# Designing a nanobody against a STAS domain

A serine at the start of a helix marks this site on a STAS domain-containing protein from Paraconexibacter antarcticus. Acidic loop residues and greasy helical surfaces lie nearby. The binder is a nanobody (VHH), whose three variable loops are called CDR1 to CDR3.

Target sequence: MRPGEFRTDLEKFDARTHVLRCFGELDITSMLMCRQAVMQVTAPCLVLDLRELSFLDSSGIAVLLIAQRRHRGGRLATCVSPGGRVARILALAGLEPALGVSPSIAGALAALSPADGTPHPADLDLPPA

Starting nanobody: QVQLQESGGGLVQAGGSLRLSCAASGSISSSDMMGWYRQAPGKEREFVAGIFGDGFPFYADSVKGRFTISRDNAKNTVYLQMNSLKPEDTAVYYCAVLGFRRVGRRDPPGESQVYWGQGTQVTVSS

This is the structural model for those sequences.
């Protein structure tokens, strides 16, 4: 019984691009697990596959923005189910350009800018705690 | 219901500064994200800056390093300090409250809401 239970799956699409799939509910109770999964990505480009995410709140959005900082400059794309709840939330929040939102994995992969190396440290753009 | 009132807009020369304020009235969860958006004539509304309930700020690339967002939770007020203003910053600036945060297990699917202010004009002349 795992309905709503948050989990992730990391796929190495190629040497420069990883795909991180998220399942279940991304909220205050799961945000640390998701953040940890994002921090383990070693490729410069990342696709966040959110098509199987059933819930997203502002805590979850903060994690998506951490991923964006690590993979900025067109190196992050985000796949959502068209017309789904997550797609609606990201559109309402005005975050589609920042997250490179696409309705398909193929579209997300095609939208990525070429890059080499490692992700940027996410904390470079944050004020001190 | 939430009502938002922006202030601090105006006319300023390029390189100048303005500070926007947005006071929220009504019932706001302390966990809601507050933010600023802008819309130039003939363009879509775009995200400028947001601040989460724990004080975590986020900025659009076009304003990072020039704008600073801050939040006073006791007053339900969000601020945007805009420095080094450019003509392309000219827009109507809107305050928003994003109520996407789940607060309990009974959260219904339609609880996500965005509340918008009336907007304040910022004009940057060259």
């Amino acid at each position: 019984m795992r309905p709503g239970e948050f989990r992730t799956d990391l796929e190495k699409f190629d040497a420069r691009t990883h795909v991180l799939r998220c399942f279940g509910e991304l909220d205050i109770t799961s945000m640390l697990m998701c953040r940890q999964a994002v921090m383990q990505v070693t490729a410069p480009c990342l696709v966040l596959d959110l098509r199987e995410l059933s819930f997203l709140d502002s805590s979850g959005i903060a994690v998506l923005l951490i991923a964006q900082r690590r993979h900025r400059g067109g190196r992050l794309a985000t796949c959502v189910s068209p017309g789904g709840r997550v797609a609606r939330i990201l559109a309402l929040a005005g975050l589609e350009p920042a997250l490179g939102v696409s309705p398909s994995i193929a579209g997300a992969l095609a939208a990525l800018s070429p890059a080499d190396g490692t992700p940027h440290p996410a904390d470079l753009d944050l004020p001190p705690a | 219901q939430v009502q938002l009132q922006e202030s601090g807009g105006g006319l300023v020369q390029a390189g100048g500064s303005l500070r926007l304020s947005c006071a929220a009235s009504g019932s706001i969860s302390s966990s809601d994200m507050m933010g600023w958006y802008r819309q130039a004539p003939g363009k879509e509304r775009e995200f400028v800056a947001g601040i989460f309930g724990d004080g975590f700020p986020f900025y659009a690339d076009s304003v990072k390093g020039r704008f600073t967002i801050s939040r006073d939770n006791a007053k339900n007020t969000v601020y945007l300090q805009m420095n080094s203003l450019k003509p392309e910053d000219t827009a109507v600036y809107y305050c928003a409250v994003l109520g996407f945060r789940r607060v309990g297990r009974r959260d219904p699917p339609g609880e996500s809401q965005v509340y918008w202010g009336q907007g304040t004009q910022v004009t940057v002349s060259s």

All structures and outcomes here are computed, and none has been checked by experiment. Numbering runs sequentially along each chain rather than following an antibody scheme. Substitutions are always in the nanobody, and each design is made from, and compared with, the best so far, called the parent.

## Design 1: V114Q

Val114 in CDR3 rests against the target's Leu92. Should V114Q be considered a downgrade from the parent?

Yes, a large predicted downgrade. No reliable binding pose emerges, so there are no new contacts to explain the loss.

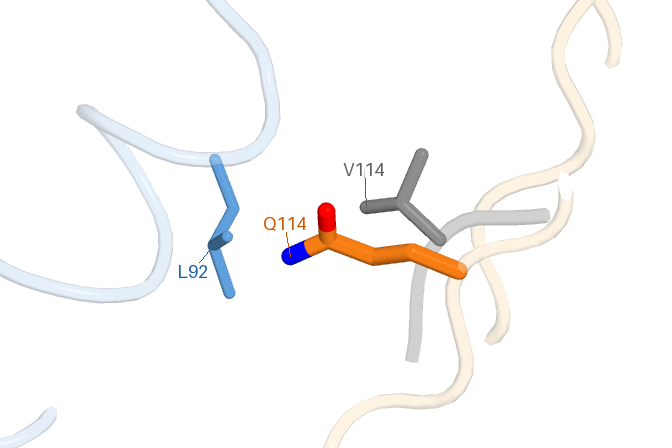
V114Q is overlaid on the parent's pose beside target Leu92, with the old side chain gray, the new one orange and the target blue. In every panel, a dashed line is a polar contact in that particular model; only those that persist from model to model count as bonds in the text.

## Design 2: F52Y+L98P

Phe52 in CDR2 lies against the target's Ser58, Ile61, Ala62 and Leu65, while Leu98 in CDR3 touches target Ala93. Does F52Y+L98P help or hurt?

It hurts predicted binding badly, and the nanobody cannot be placed with confidence. A hydroxyl may be unwelcome on that greasy helix, or proline may distort the base of CDR3, but the pair cannot separate these possibilities.

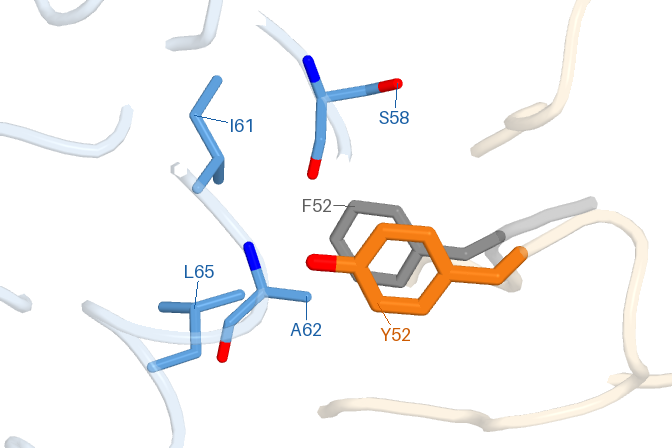
F52Y is overlaid on the parent's pose with target Ser58, Ile61, Ala62 and Leu65.

## Design 3: F58V

The nanobody's Phe58, in CDR2, contacts target Leu65. How does F58V fare against the parent?

It is predicted to fare about equally. Valine still reaches Leu65, and the nanobody shifts, bringing Phe52 to target Ser59 and Val114 to target Ala93. These contacts may offset the missing ring. The parent stays.

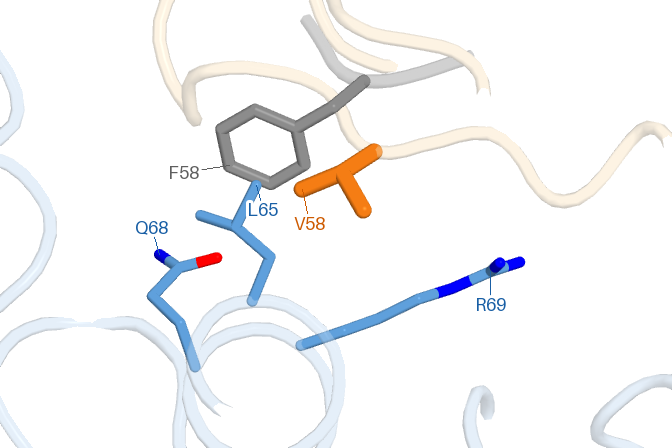
F58V is shown with target Leu65, Gln68 and Arg69.

## Design 4: V103P

Val103 in CDR3 has no lasting contact with the target. Is V103P expected to keep, gain or lose binding?

It is expected to gain a great deal, and becomes the parent. Pro103 sits against target Arg85, and over in CDR2, Gly53 forms a backbone-to-backbone hydrogen bond with target Ser58. Proline restricts backbone motion, so it may hold CDR3 in a shape that seats both loops better.

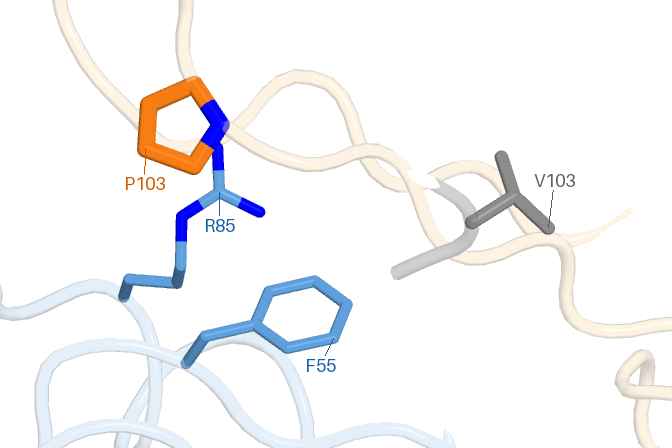
V103P is shown with target Phe55 and Arg85, the old binder overlaid on the new pose.

## Design 5: F58L+R105D

Phe58 now touches the target's Leu65 and Gln68, while Arg105 in CDR3 has no stable partner. Is F58L+R105D a step down?

Yes, a steep one in the prediction. Leu58 meets target Leu65 and Leu95, and Asp105 finds no partner either. Phe52 loses both those leucines, and Gly53 loses its bond to the target's Ser58 backbone. Either the smaller side chain or the reversed charge could be unsettling CDR2.

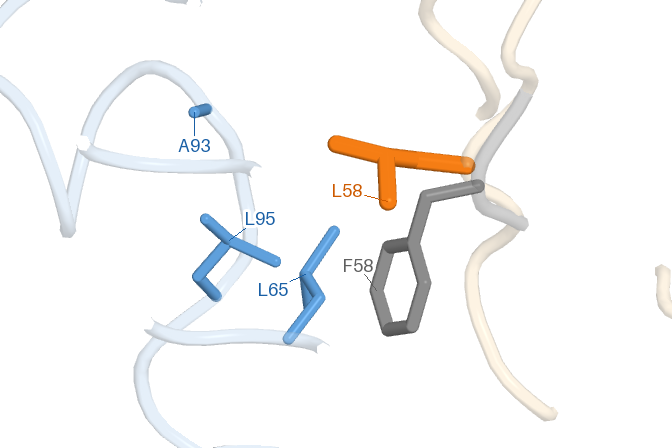
F58L is shown with target Leu65, Ala93 and Leu95, the old binder overlaid on the new pose.

## Design 6: R101D

Arg101 in CDR3 hydrogen-bonds through its backbone to target Arg85. Does R101D help or hurt?

It hurts substantially in the model. Asp101 makes no consistent contact, Gly53 lets go of target Ser58, and Phe52 leaves target Leu95. The effect reaches CDR2, suggesting that position 101 influences how the whole nanobody sits.

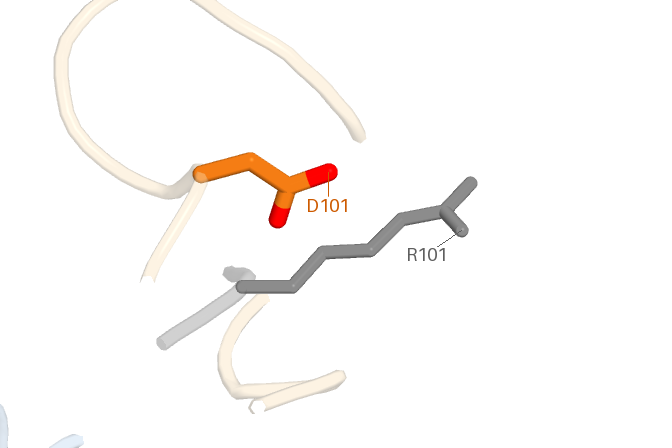
R101D is shown with no target residue close enough to draw.

## Design 7: R101Y

The parent still has Arg101, with its backbone bond to target Arg85. How does R101Y compare?

It fares far worse computationally. Tyr101 keeps that bond, yet the same Gly53 and Phe52 contacts disappear. The backbone bond alone therefore seems insufficient, and the arginine side chain may support the loop in a way that aspartate and tyrosine do not.

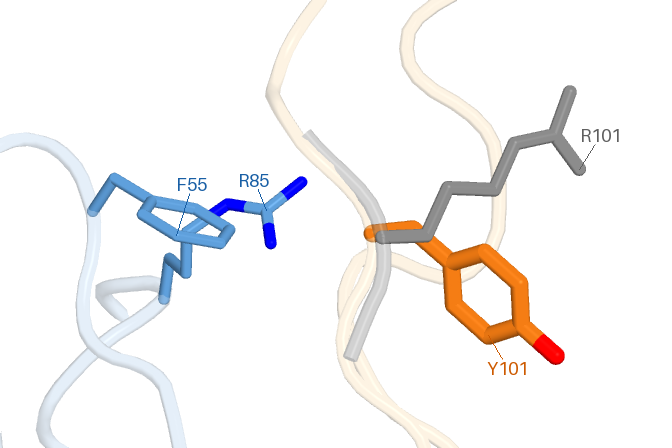
R101Y is shown with target Phe55 and Arg85.

## Design 8: D54G+G99M

Neither Asp54 in CDR2 nor Gly99 in CDR3 touches the target consistently. Should D54G+G99M keep, gain or lose binding?

It is predicted to gain, and becomes the parent. Neither new residue makes a lasting contact, so the interface offers no direct explanation. Glycine might ease the CDR2 turn, or methionine might brace CDR3, but neither can be credited alone.

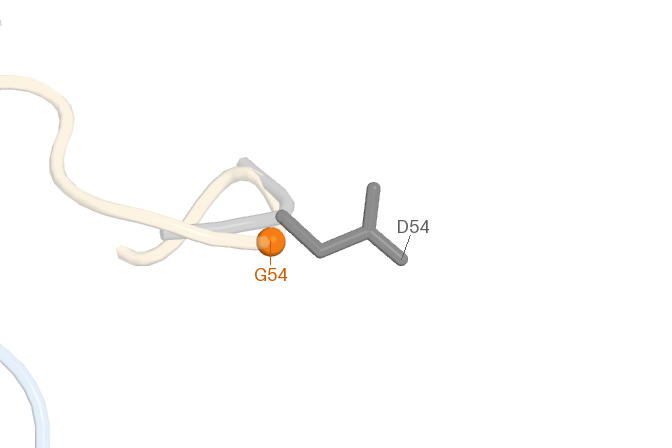
D54G is shown with no target residue near enough to include.

## Design 9: M33I

Met33 in CDR1 only grazes target Ser58. Would M33I be a downgrade?

Yes, a major one by prediction. Ile33 and Phe52 now press on target Ser58, and the Ser31 backbone hydrogen-bonds to it. However, Gly53 loses its bonds to that serine, and Phe52 loses target Leu95. Isoleucine branches close to the backbone and may crowd a spot that flexible methionine leaves open.

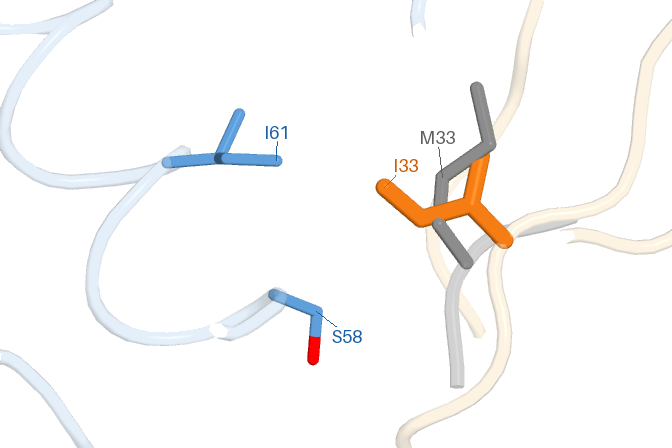
M33I is shown with target Ser58 and Ile61.

## Design 10: G53R

Gly53 holds target Ser58 through backbone hydrogen bonds. Is G53R helpful or harmful?

It is very harmful to modelled binding. Arg53 reaches target Ile28 and Pro127, but those bonds vanish. Phe52 gains target Ser58 and loses Leu95, Phe58 leaves target Gln68, and the salt bridge from Glu111 to target Arg88 breaks. Such a close backbone approach probably leaves no room for a large side chain.

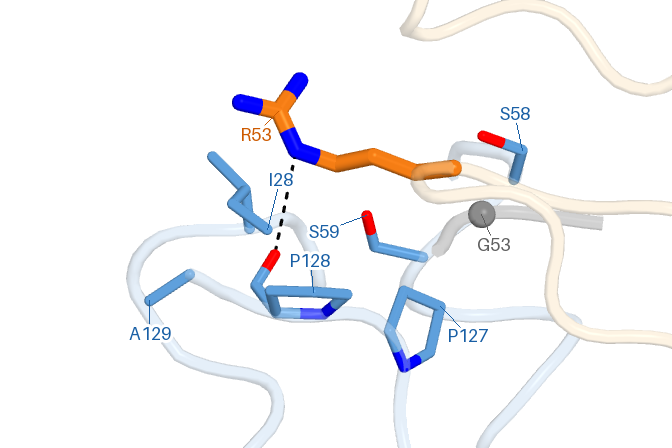
G53R is shown with nearby target residues, including Ile28, Ser58 and Pro127.

## Design 11: F58Y+S112P

In this parent, Phe58 contacts the target's Leu65, Gln68, Leu95 and Ala98. The backbone of Ser112, in CDR3, hydrogen-bonds to target Arg88. How does F58Y+S112P fare?

Its predicted binding is worse. Tyr58 keeps the hydrophobic contacts and hydrogen-bonds to Gln68. Pro112 lies against target Arg88, Ile89 and Leu92 but lacks the backbone bond. That lost bond or the cost of partly burying tyrosine's hydroxyl could be responsible.

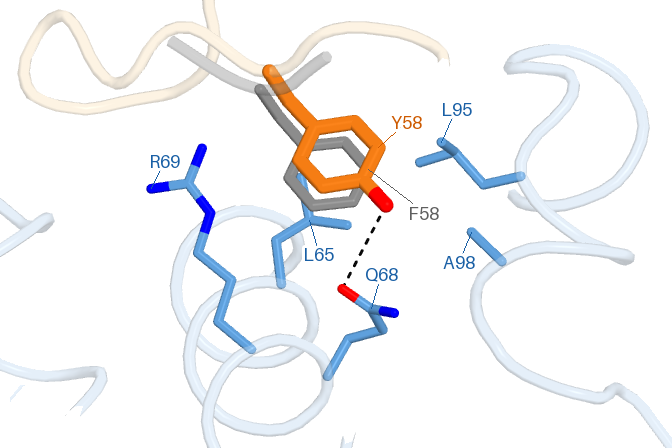
F58Y is shown with target Leu65, Gln68, Arg69, Leu95 and Ala98.

## Design 12: M33I+G53R

Met33 brushes target Ser58, and Gly53 hydrogen-bonds to it. Is M33I+G53R likely to keep, gain or lose binding?

It is predicted to lose heavily, as each substitution does alone. Ile33 touches target Ser58 and Ile61, Asp32 and Phe52 also meet that serine, and Arg53 has no stable partner. Phe47 and Phe52 lose target Leu95, and Phe56 loses target Ala62. New contacts around the serine apparently cannot replace the original fit.

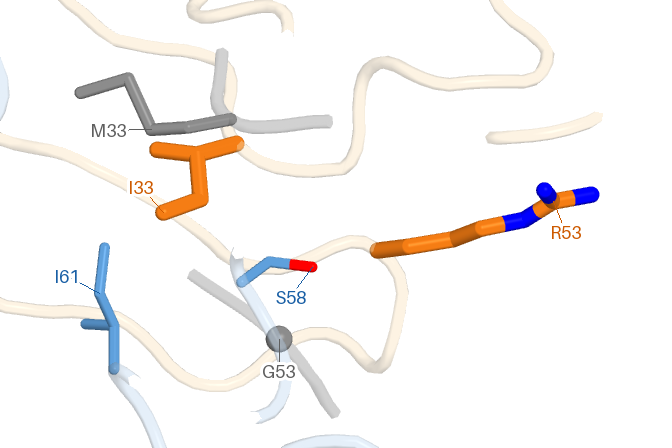
M33I+G53R is shown with target Ser58 and Ile61, the old binder overlaid on the new pose.

## Design 13: F100L

Phe100 in CDR3 nestles among the target's Phe55, Asp57, Ser58, Ile61 and Ile89. Does F100L count as a downgrade?

Yes, the computed drop is large. Leucine loses Phe55 and Ser58, and the pose moves. Ser31 and Phe52 pick up target Ser58, but Phe52 comes away from target Ile61, Leu65 and Leu95. The broad aromatic ring probably fills this hollow and positions the nanobody in a way leucine cannot.

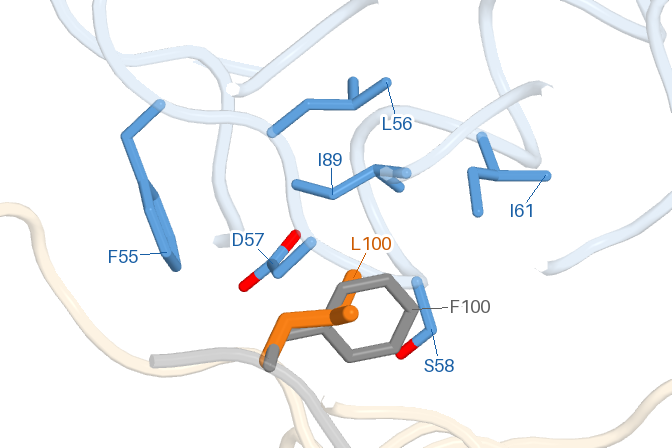
F100L is shown with target Phe55, Leu56, Asp57, Ser58, Ile61 and Ile89.

## Design 14: G110A+V114Q

In CDR3, Gly110 skims target Arg85, and Val114 still rests on target Leu92. Does G110A+V114Q help or hurt?

Neither, according to the prediction, so the parent stays. The Ala110 backbone hydrogen-bonds to Arg85, Gln114 both touches Leu92 and bonds to its backbone, and Phe56 gains target Pro127. Glutamine is thus tolerated here, unlike in Design 1. The improved parent may absorb the change, or Ala110 may compensate.

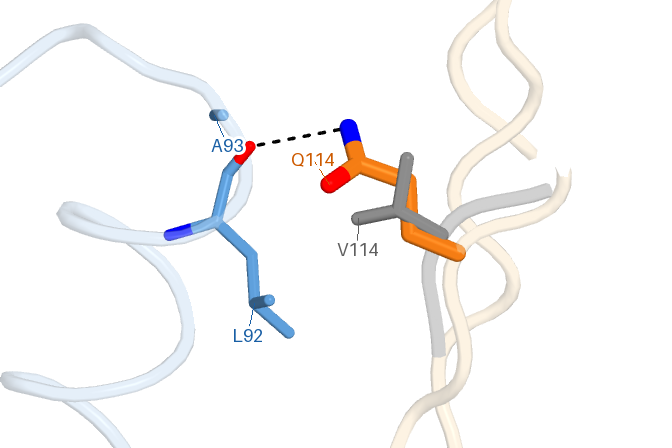
V114Q is shown with target Leu92 and Ala93.

## Design 15: F58Y+R101L

Phe58 lies against the target's Leu65, Gln68, Leu95 and Ala98, while Arg101 now only brushes target Phe55 and Arg85. How does F58Y+R101L compare with the parent?

It fares worse in the model. Tyr58 again hydrogen-bonds to Gln68 while keeping its hydrophobic contacts, and the Leu101 backbone bonds to Arg85. These contacts do not explain the decline. Tyr58 appears in two weaker designs, but replacing Arg101 is also costly elsewhere, so the cause remains open.

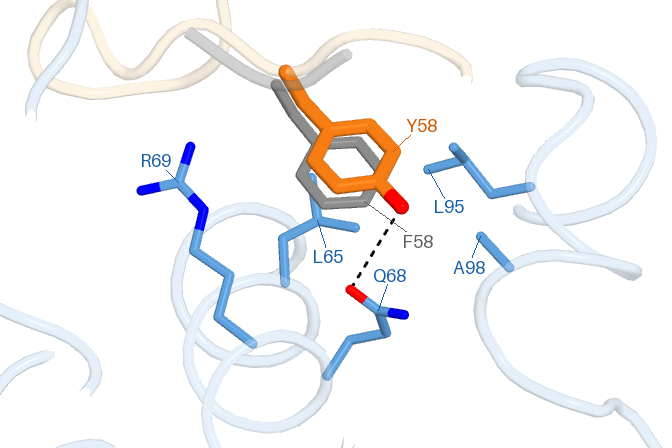
F58Y is shown with target Leu65, Gln68, Arg69, Leu95 and Ala98.

## The best design

Design 8 is the best overall, carrying D54G+G99M+V103P. Its interface is modelled with confidence, and its predicted binding is far better than the starting nanobody's.

Final nanobody: QVQLQESGGGLVQAGGSLRLSCAASGSISSSDMMGWYRQAPGKEREFVAGIFGGGFPFYADSVKGRFTISRDNAKNTVYLQMNSLKPEDTAVYYCAVLMFRRPGRRDPPGESQVYWGQGTQVTVSS

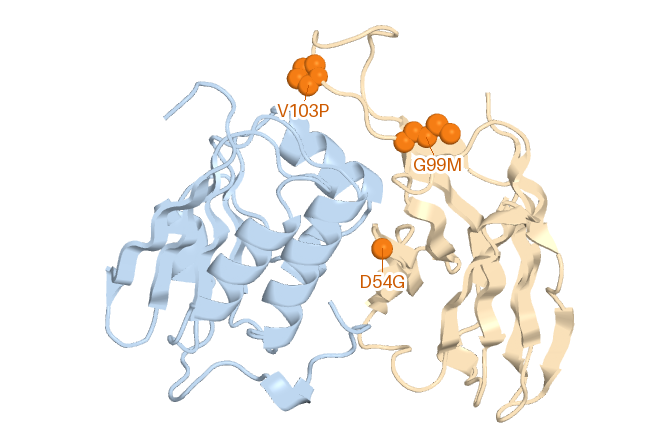
The final complex has the target in pale blue, the binder in pale orange and the side chains that differ from the start as orange spheres.

## What this target wants

The predictions favor aromatic coverage of the target's helices. The nanobody's Phe52, Phe56 and Phe58 share target Leu65, framework Phe47 meets target Leu95, and Phe100 sits between target Phe55, Ile61 and Ile89. Tyr37, Leu98 and Val114 cover the target's Leu92 and Ala93, with Tyr37 also bonding to the Ala93 backbone.

Complementary charges flank this surface: Arg102 pairs with target Glu25 and Asp27, and Glu111 with target Arg88. Loop shape appears equally important. The models favor glycine at 53 for a close approach to target Ser58, proline at 103, and Gly54 together with Met99.

They argue against branching at 33, bulk at 53, leucine at 100 and replacing Arg101. Positions 58 and 114 tolerate change only in some settings. Above all, they disfavor new contacts that come at the expense of Gly53's bonds to target Ser58 and Phe52's contact with target Leu95.